Mutational analysis of a minibinder against a transcriptional repressor from Candidatus Glassbacteria

The target was a transcriptional repressor from Candidatus Glassbacteria, or possibly one domain of it. The site lay in its C-terminal half and comprised an exposed β-strand with the neighboring loops and helices. All structures and binding effects described here were model predictions, and experiments might show otherwise.

Target sequence: MPTRPQKRMTSQRRIILEELLKSGMHPTADELFLTVRERIPRISLGTVYRNLRSLAEDGRVRPLSDGSRMRFDGNLREHYHIRCLNCGTLDDLPAAAVKGLNESPERWSSYRIIGYKIEFVGFCPNCINASPEVSIEEEMLSDFKRCR

Starting binder sequence, 76 residues: MSSFRLLPPLDDRPDDSIIVNVRVYLYRSGGAAALMVIQDARGRPAAAPRRIGKDDLSNDDFRKLAARAVEALKRQ

A script chose the binder mutations. Each candidate was built on, and compared with, the reference, meaning the best design up to that point.

Candidate 1 combined p.Tyr25Phe, p.Leu26Gln and p.Leu73Phe. In the binder's first strand, Tyr25 lay against target Val121, Ile136, Glu139 and Met140 and hydrogen-bonded to Asp143, while Leu26 touched target Phe120 and paired with the Val121 backbone. Leu73, in the helix, had no stable contact. The calculation disfavored the candidate and gave no reliable binding mode. Losing the tyrosine hydroxyl or putting an amide on a nonpolar surface could each have contributed.

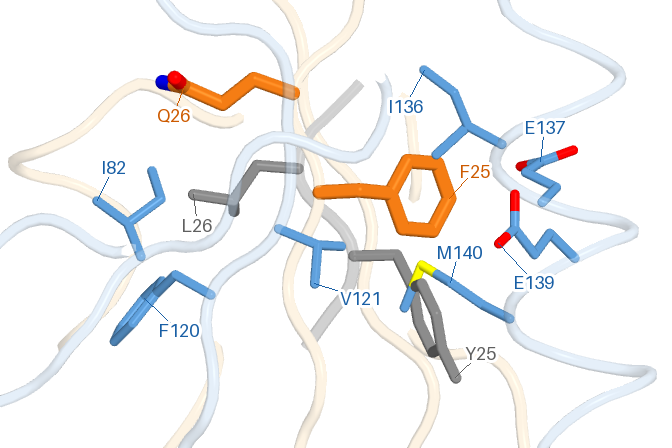
Binder p.Tyr25Phe and p.Leu26Gln near target Phe120, Val121 and Met140, with old side chains gray, new ones orange and target residues blue. The close-ups each come from a single predicted structure, whose polar contacts are dashed; a bond that most other predictions lack is treated as absent in the text.

Candidate 2 carried p.Ser17Phe, p.Leu35Arg and p.Phe62Trp. Loop residue Ser17 had touched target Arg112 and Ile114, second-strand Leu35 target Asp143 and Phe144, and helical Phe62 target Leu101 and Trp108. Computed binding went down, and the complex could not be modelled with confidence. Each new side chain was larger, so crowding was plausible, although no mutation could be singled out.

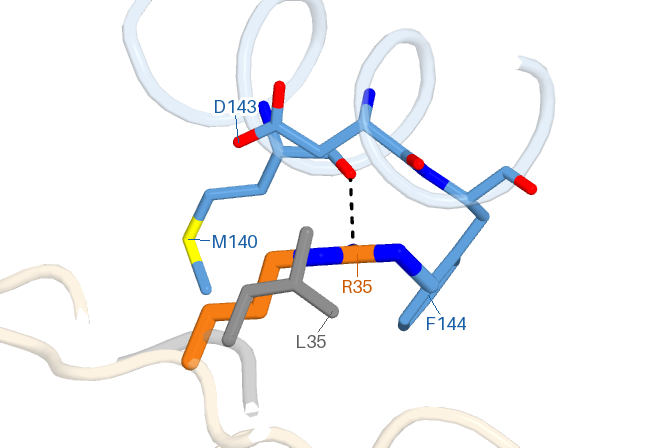
Binder p.Leu35Arg beside target Met140, Asp143 and Phe144.

Candidate 3 introduced p.Arg63Asn at a helix position without a persistent target contact. Computed binding was essentially unchanged, and the reference was kept. Asn63 touched target Trp108, but a small polar group against that ring apparently added little.

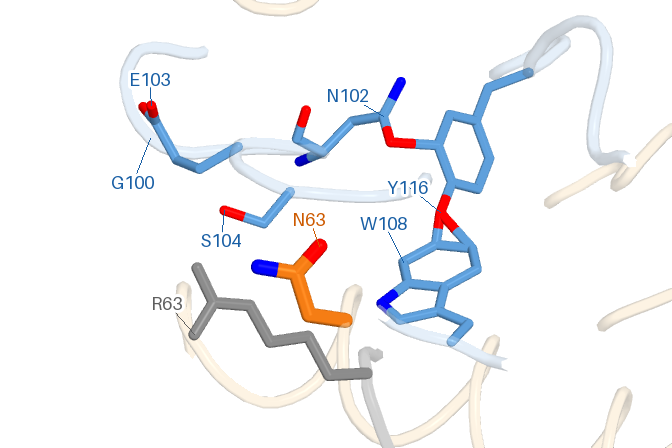
Binder p.Arg63Asn near target Glu103 and Trp108.

In candidate 4, the mutations were p.Ile18Thr, p.Val22Gly and p.Arg51Tyr. Ile18 had rested on target Tyr111 and Ile113, with backbone bonds to Arg112 and Ile114. Val22 had paired with target Lys117 and Glu119, and third-strand Arg51 had touched target Phe144. The set was strongly disfavored by the calculation, with no dependable placement of the binder. Threonine offers less nonpolar surface and glycine destabilizes strands, so the paired segment may have loosened.

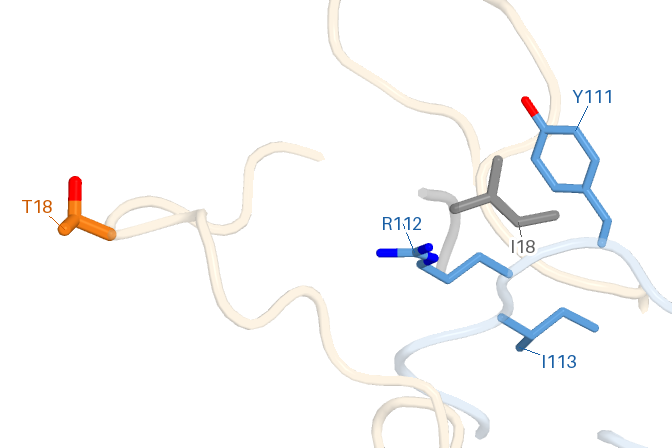
Binder p.Ile18Thr, overlaid on the earlier pose, near target Tyr111, Arg112 and Ile113.

Candidate 5 tested p.Pro49Arg in the third strand, where proline sat against target Phe144 and Cys147. Computed binding rose sharply, and this candidate became the reference. Arg49 reached target Met140, while binder Val22 gained contact with target Ile118 and binder Leu57 with target Leu101. Proline lacks a backbone NH and suits strands poorly, so its removal may have mattered more than the arginine itself.

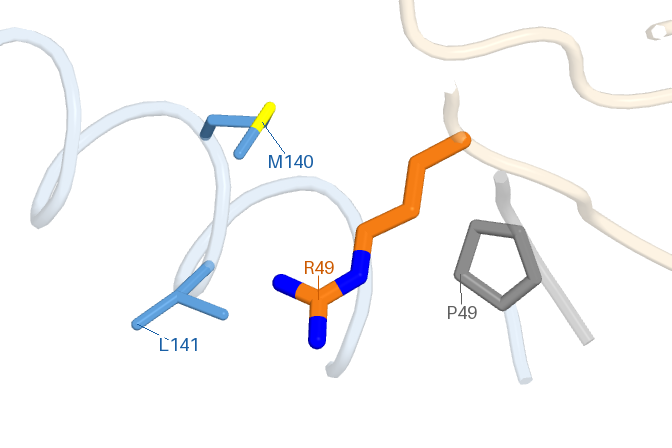
Binder p.Pro49Arg near target Met140 and Leu141, with the old binder overlaid on the new pose.

Candidate 6 comprised p.Met1Ser, p.Ile18Tyr and p.Tyr25Phe. Met1 had touched target Glu119 and made a backbone hydrogen bond to His81. Ile18 still lay on target Tyr111 and Ile113, and Tyr25 still bonded to target Asp143. Computed binding fell steeply, leaving the binder's position uncertain. A ring might have been too bulky at position 18, and phenylalanine could not keep the Asp143 bond, but these effects were not separated.

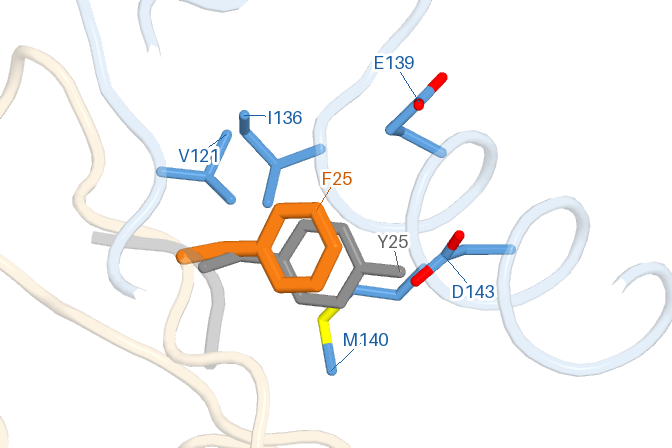
Binder p.Tyr25Phe among target Val121, Ile136, Met140 and Asp143.

Candidate 7 brought together p.Ser3Arg, p.Leu57Ile and p.Asn59Asp. Ser3 had only grazed the target, and loop residue Leu57 had lain on target Leu101 and Phe120. Asn59, at the start of the helix, had hydrogen-bonded to target Gly100, Asn102 and Glu103. The calculation favored this candidate, making it the reference. Ile57 touched target Val98 and formed a backbone bond with Ala97, while Asp59 kept the Gly100 bond and gained one to target Trp108. A carboxylate is a good acceptor for an indole NH, although the gain could not be assigned to it alone. Arg3 sat near the like charge of target Arg62.

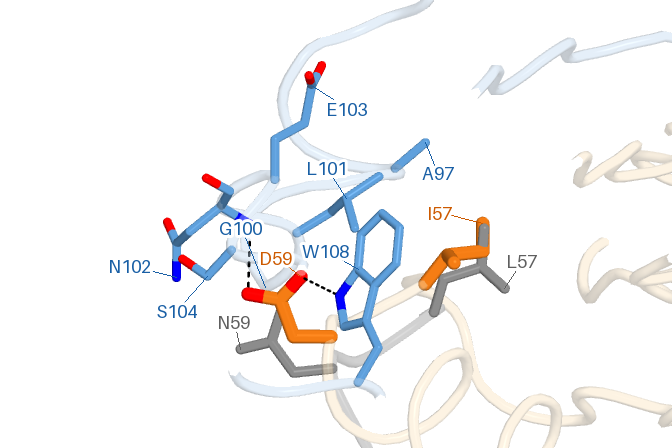
Binder p.Asn59Asp and p.Leu57Ile beside target Ala97, Gly100, Leu101 and Trp108.

For candidate 8, the mutations were p.Tyr27Leu, p.Arg49Phe and p.Ala66Ser. First-strand Tyr27 had contacted target Glu133 and Ile136 and hydrogen-bonded to Glu137. Arg49 had lain along target Leu141 and Phe144, and helical Ala66 against target Trp108. Computed binding dropped markedly. All the replacements made only marginal contact, suggesting that the losses accumulated, including a hydrogen bond that leucine could not supply.

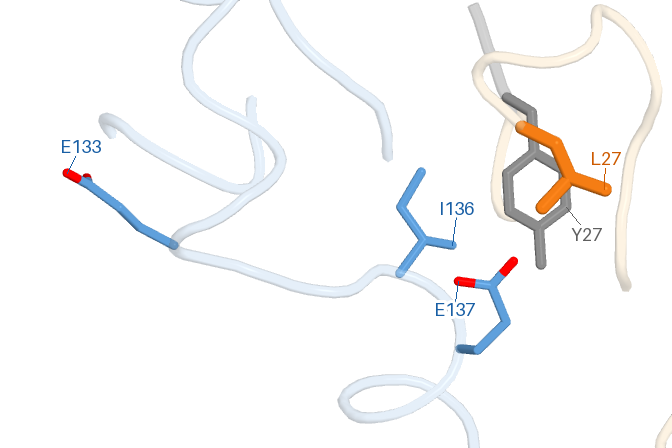
Binder p.Tyr27Leu near target Glu133, Ile136 and Glu137.

Candidate 9 contained p.Met1Glu, p.Arg3Gln and p.Asp55Glu. Met1 now touched target Leu64, Arg3 was close to target Arg62, and loop residue Asp55 had no lasting partner. The calculation weighed heavily against this candidate and did not settle on a complex. These sparse contacts did not explain so large a loss.

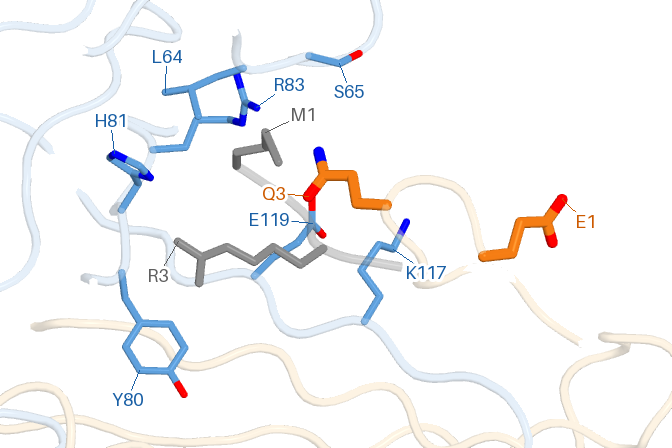
Binder p.Arg3Gln and p.Met1Glu, overlaid on the earlier pose, near target Leu64, His81 and Glu119.

Candidate 10 combined p.Arg23Ser, p.Ala34Tyr and p.Phe62Tyr. First-strand Arg23 had formed salt bridges with target Glu119 and Asp143, and second-strand Ala34 had just brushed target Met140. Phe62 had nestled among target Leu101, Trp108 and Ile118. Computed binding went far down, and no trustworthy pose emerged. Serine could not bridge the acidic residues, and either tyrosine might have added strain, the one at position 62 by bringing a hydroxyl into a hydrophobic patch.

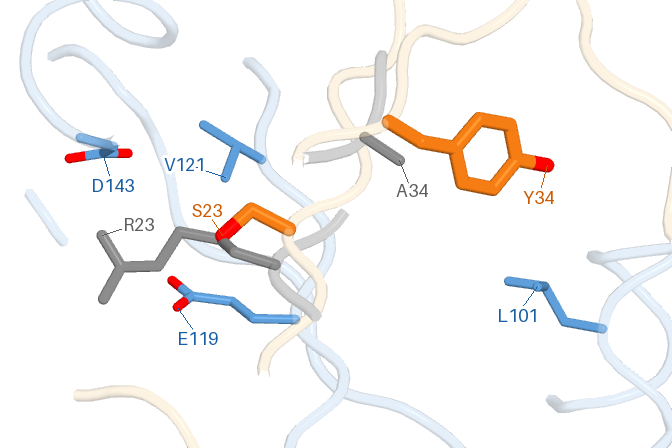
Binder p.Arg23Ser and p.Ala34Tyr with target Leu101, Glu119, Val121 and Asp143.

Candidate 11 carried p.Met1Gln, p.Arg13Met and p.Asp61Asn. Met1 had touched target Leu64 and loop residue Arg13 target Ile114, whereas helical Asp61 had no regular contact. Computed binding went up, and the candidate replaced the reference. Met13 stayed on Ile114, neither Gln1 nor Asn61 engaged the target consistently, and binder Phe4 gained contacts with target Glu119 and Asp143. An uncharged side chain may have suited Ile114 better, but the source of the gain remained unresolved.

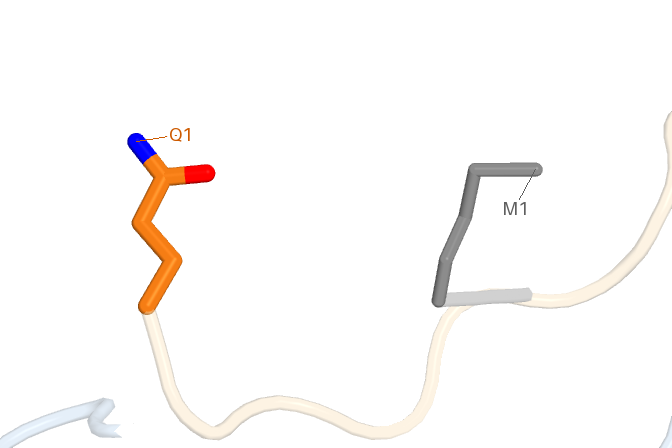
Binder p.Met1Gln, with the old binder overlaid on the new pose and no target residue close enough to draw.

Candidate 12 introduced p.Asp16Gly at a loop residue whose backbone bonded to that of target Arg112. The calculation showed no clear preference, so the reference stood. Gly16 kept the bond, although binder Pro14 lost contact with Arg112. The aspartate side chain thus appeared dispensable.

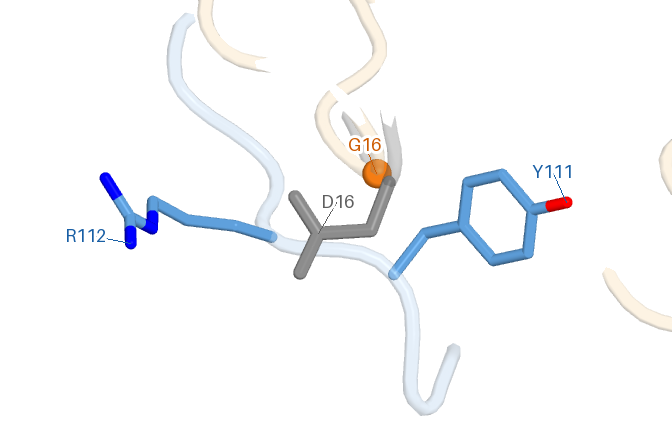
Binder p.Asp16Gly beside target Tyr111 and Arg112.

Candidate 13 tested p.Leu35Lys, where leucine had rested on target Asp143 and Phe144. This single mutation was strongly disfavored by the calculation, and the binder could no longer be placed reliably. Despite the nearby aspartate, the position seemed to need nonpolar packing. Burying a charge against Phe144 was probably costly, which would also fit the p.Leu35Arg candidate.

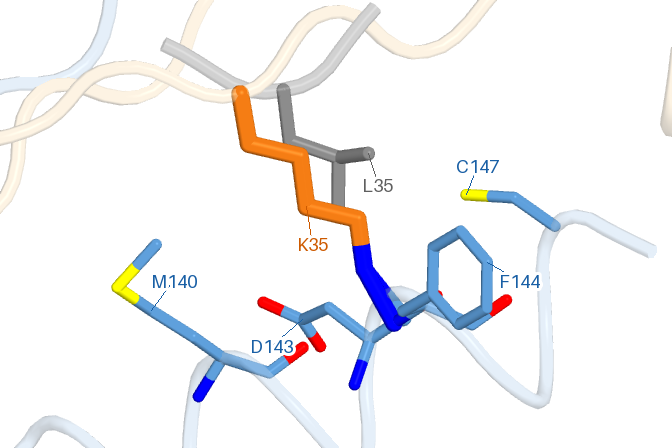
Binder p.Leu35Lys facing target Met140, Asp143, Phe144 and Cys147.

In candidate 14, p.Leu26Tyr accompanied p.Ala48Leu and p.Phe62Tyr. Leu26 had touched target Ile82 and paired with Val121, third-strand Ala48 had skimmed target Phe144, and Phe62 had covered target Leu101, Trp108 and Ile118. A large fall in computed binding followed, without a well-defined complex. Added bulk was a possible cause at each position. The result again cast suspicion on Tyr62 without isolating it.

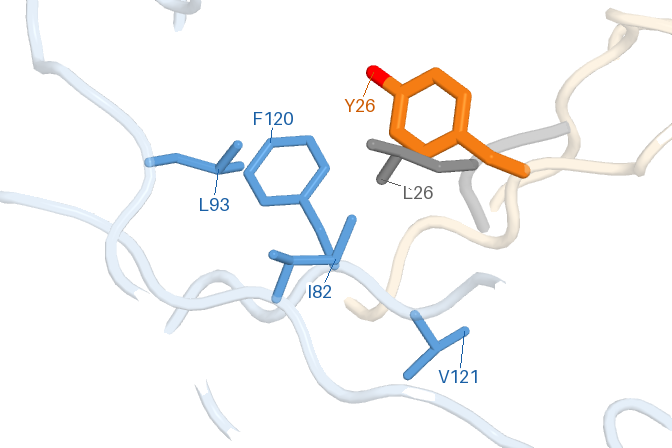
Binder p.Leu26Tyr among target Ile82, Leu93, Phe120 and Val121.

Candidate 15 comprised p.Ala47Pro, p.Ile57Leu and p.Asp59Asn. Third-strand Ala47 had touched target Phe144, and Ile57 target Val98 and Phe120. Asp59 had bonded to target Trp108 and the backbone of Gly100, Asn102 and Glu103. The candidate was heavily disfavored by the calculation, which left its pose unresolved. Because Leu57 and Asn59 had been tolerated together in earlier references, a proline disrupting the strand was the likeliest cause.

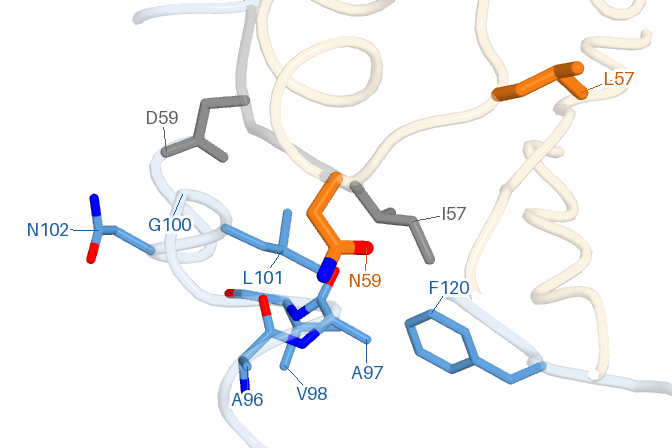
Binder p.Asp59Asn and p.Ile57Leu, overlaid on the earlier pose, near target Val98, Gly100, Leu101 and Phe120.

Candidate 16 joined p.Leu35Val, p.Arg49Met and p.Asp59Tyr. Leu35 had contacted target Asp143 and Phe144, Arg49 target Met140, Leu141 and Phe144, and Asp59 the target loop around Gly100. Computed binding declined. Val35 and Met49 both lay against Met140 and Phe144, preserving nonpolar contact. Tyr59 shifted toward target Arg107 and gave up the hydrogen bonds to the loop and Trp108, which may have accounted for some of the decline.

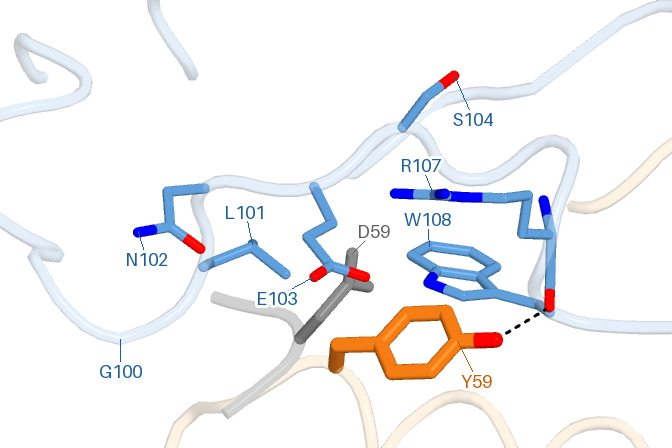
Binder p.Asp59Tyr near target Gly100, Glu103, Arg107 and Trp108.

Candidate 17 carried p.Arg28Pro, p.Arg49Ala and p.Asp59Asn. Loop residue Arg28 had bonded to the backbone of target Ile128 and Ser131, Arg49 had lain along target Met140, Leu141 and Phe144, and Asp59 had bonded to the Gly100 loop and Trp108. Computed binding held roughly level, and the reference was retained. Pro28 still touched Ile128, Ala49 had no consistent contact, and Asn59 kept the loop bonds but not the one to Trp108. Binder Arg51 regained a salt bridge with target Glu137. Unless such changes offset one another, neither replaced arginine was essential, consistent with proline removal explaining the gain at position 49.

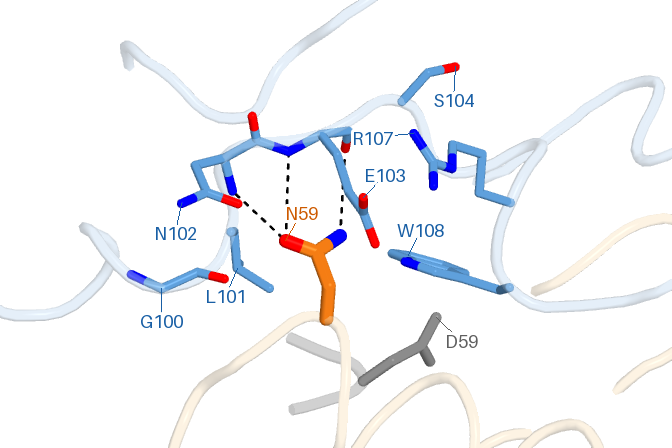
Binder p.Asp59Asn beside target Gly100, Asn102, Glu103 and Trp108.

The best design overall was candidate 11, which the calculation strongly favored over the start and modelled with a confident interface. It carried p.Met1Gln, p.Ser3Arg, p.Arg13Met, p.Pro49Arg, p.Leu57Ile, p.Asn59Asp and p.Asp61Asn.

Final binder sequence: QSRFRLLPPLDDMPDDSIIVNVRVYLYRSGGAAALMVIQDARGRPAAARRRIGKDDISDDNFRKLAARAVEALKRQ

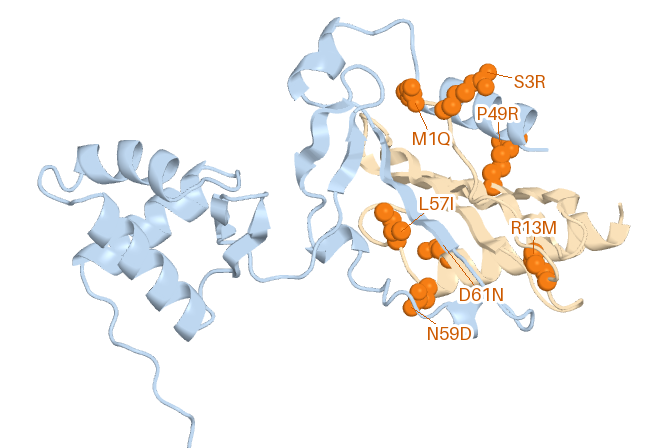
The final complex, with the target pale blue, the binder pale orange and side chains that differ from the start as orange spheres.

Overall, the predictions favored a binder that paired its backbone, from residues 16 to 26, with target Arg112 to Val121. Along that stretch, the preferred designs kept aliphatic residues at positions 18, 20, 22, 24 and 26, Arg23 between target Glu119 and Asp143, and tyrosines at positions 25 and 27 bonding to target Asp143 and Glu137. On one flank they placed nonpolar Leu35 against target Phe144. On the other they set Phe62 on target Leu101, Trp108 and Ile118, with an aliphatic residue at position 57 and a small polar one, aspartate or asparagine, at position 59. Binder positions 16, 28 and 63 appeared more permissive.

The clearest features to avoid, judging by single mutations, were lysine at position 35 and proline at position 49. Combined mutations also argued, less firmly, against glycine or proline elsewhere in the binder's strands, larger or more polar residues at positions 18, 26 and 62, and removal of the hydrogen-bonding groups at positions 23, 25 and 27.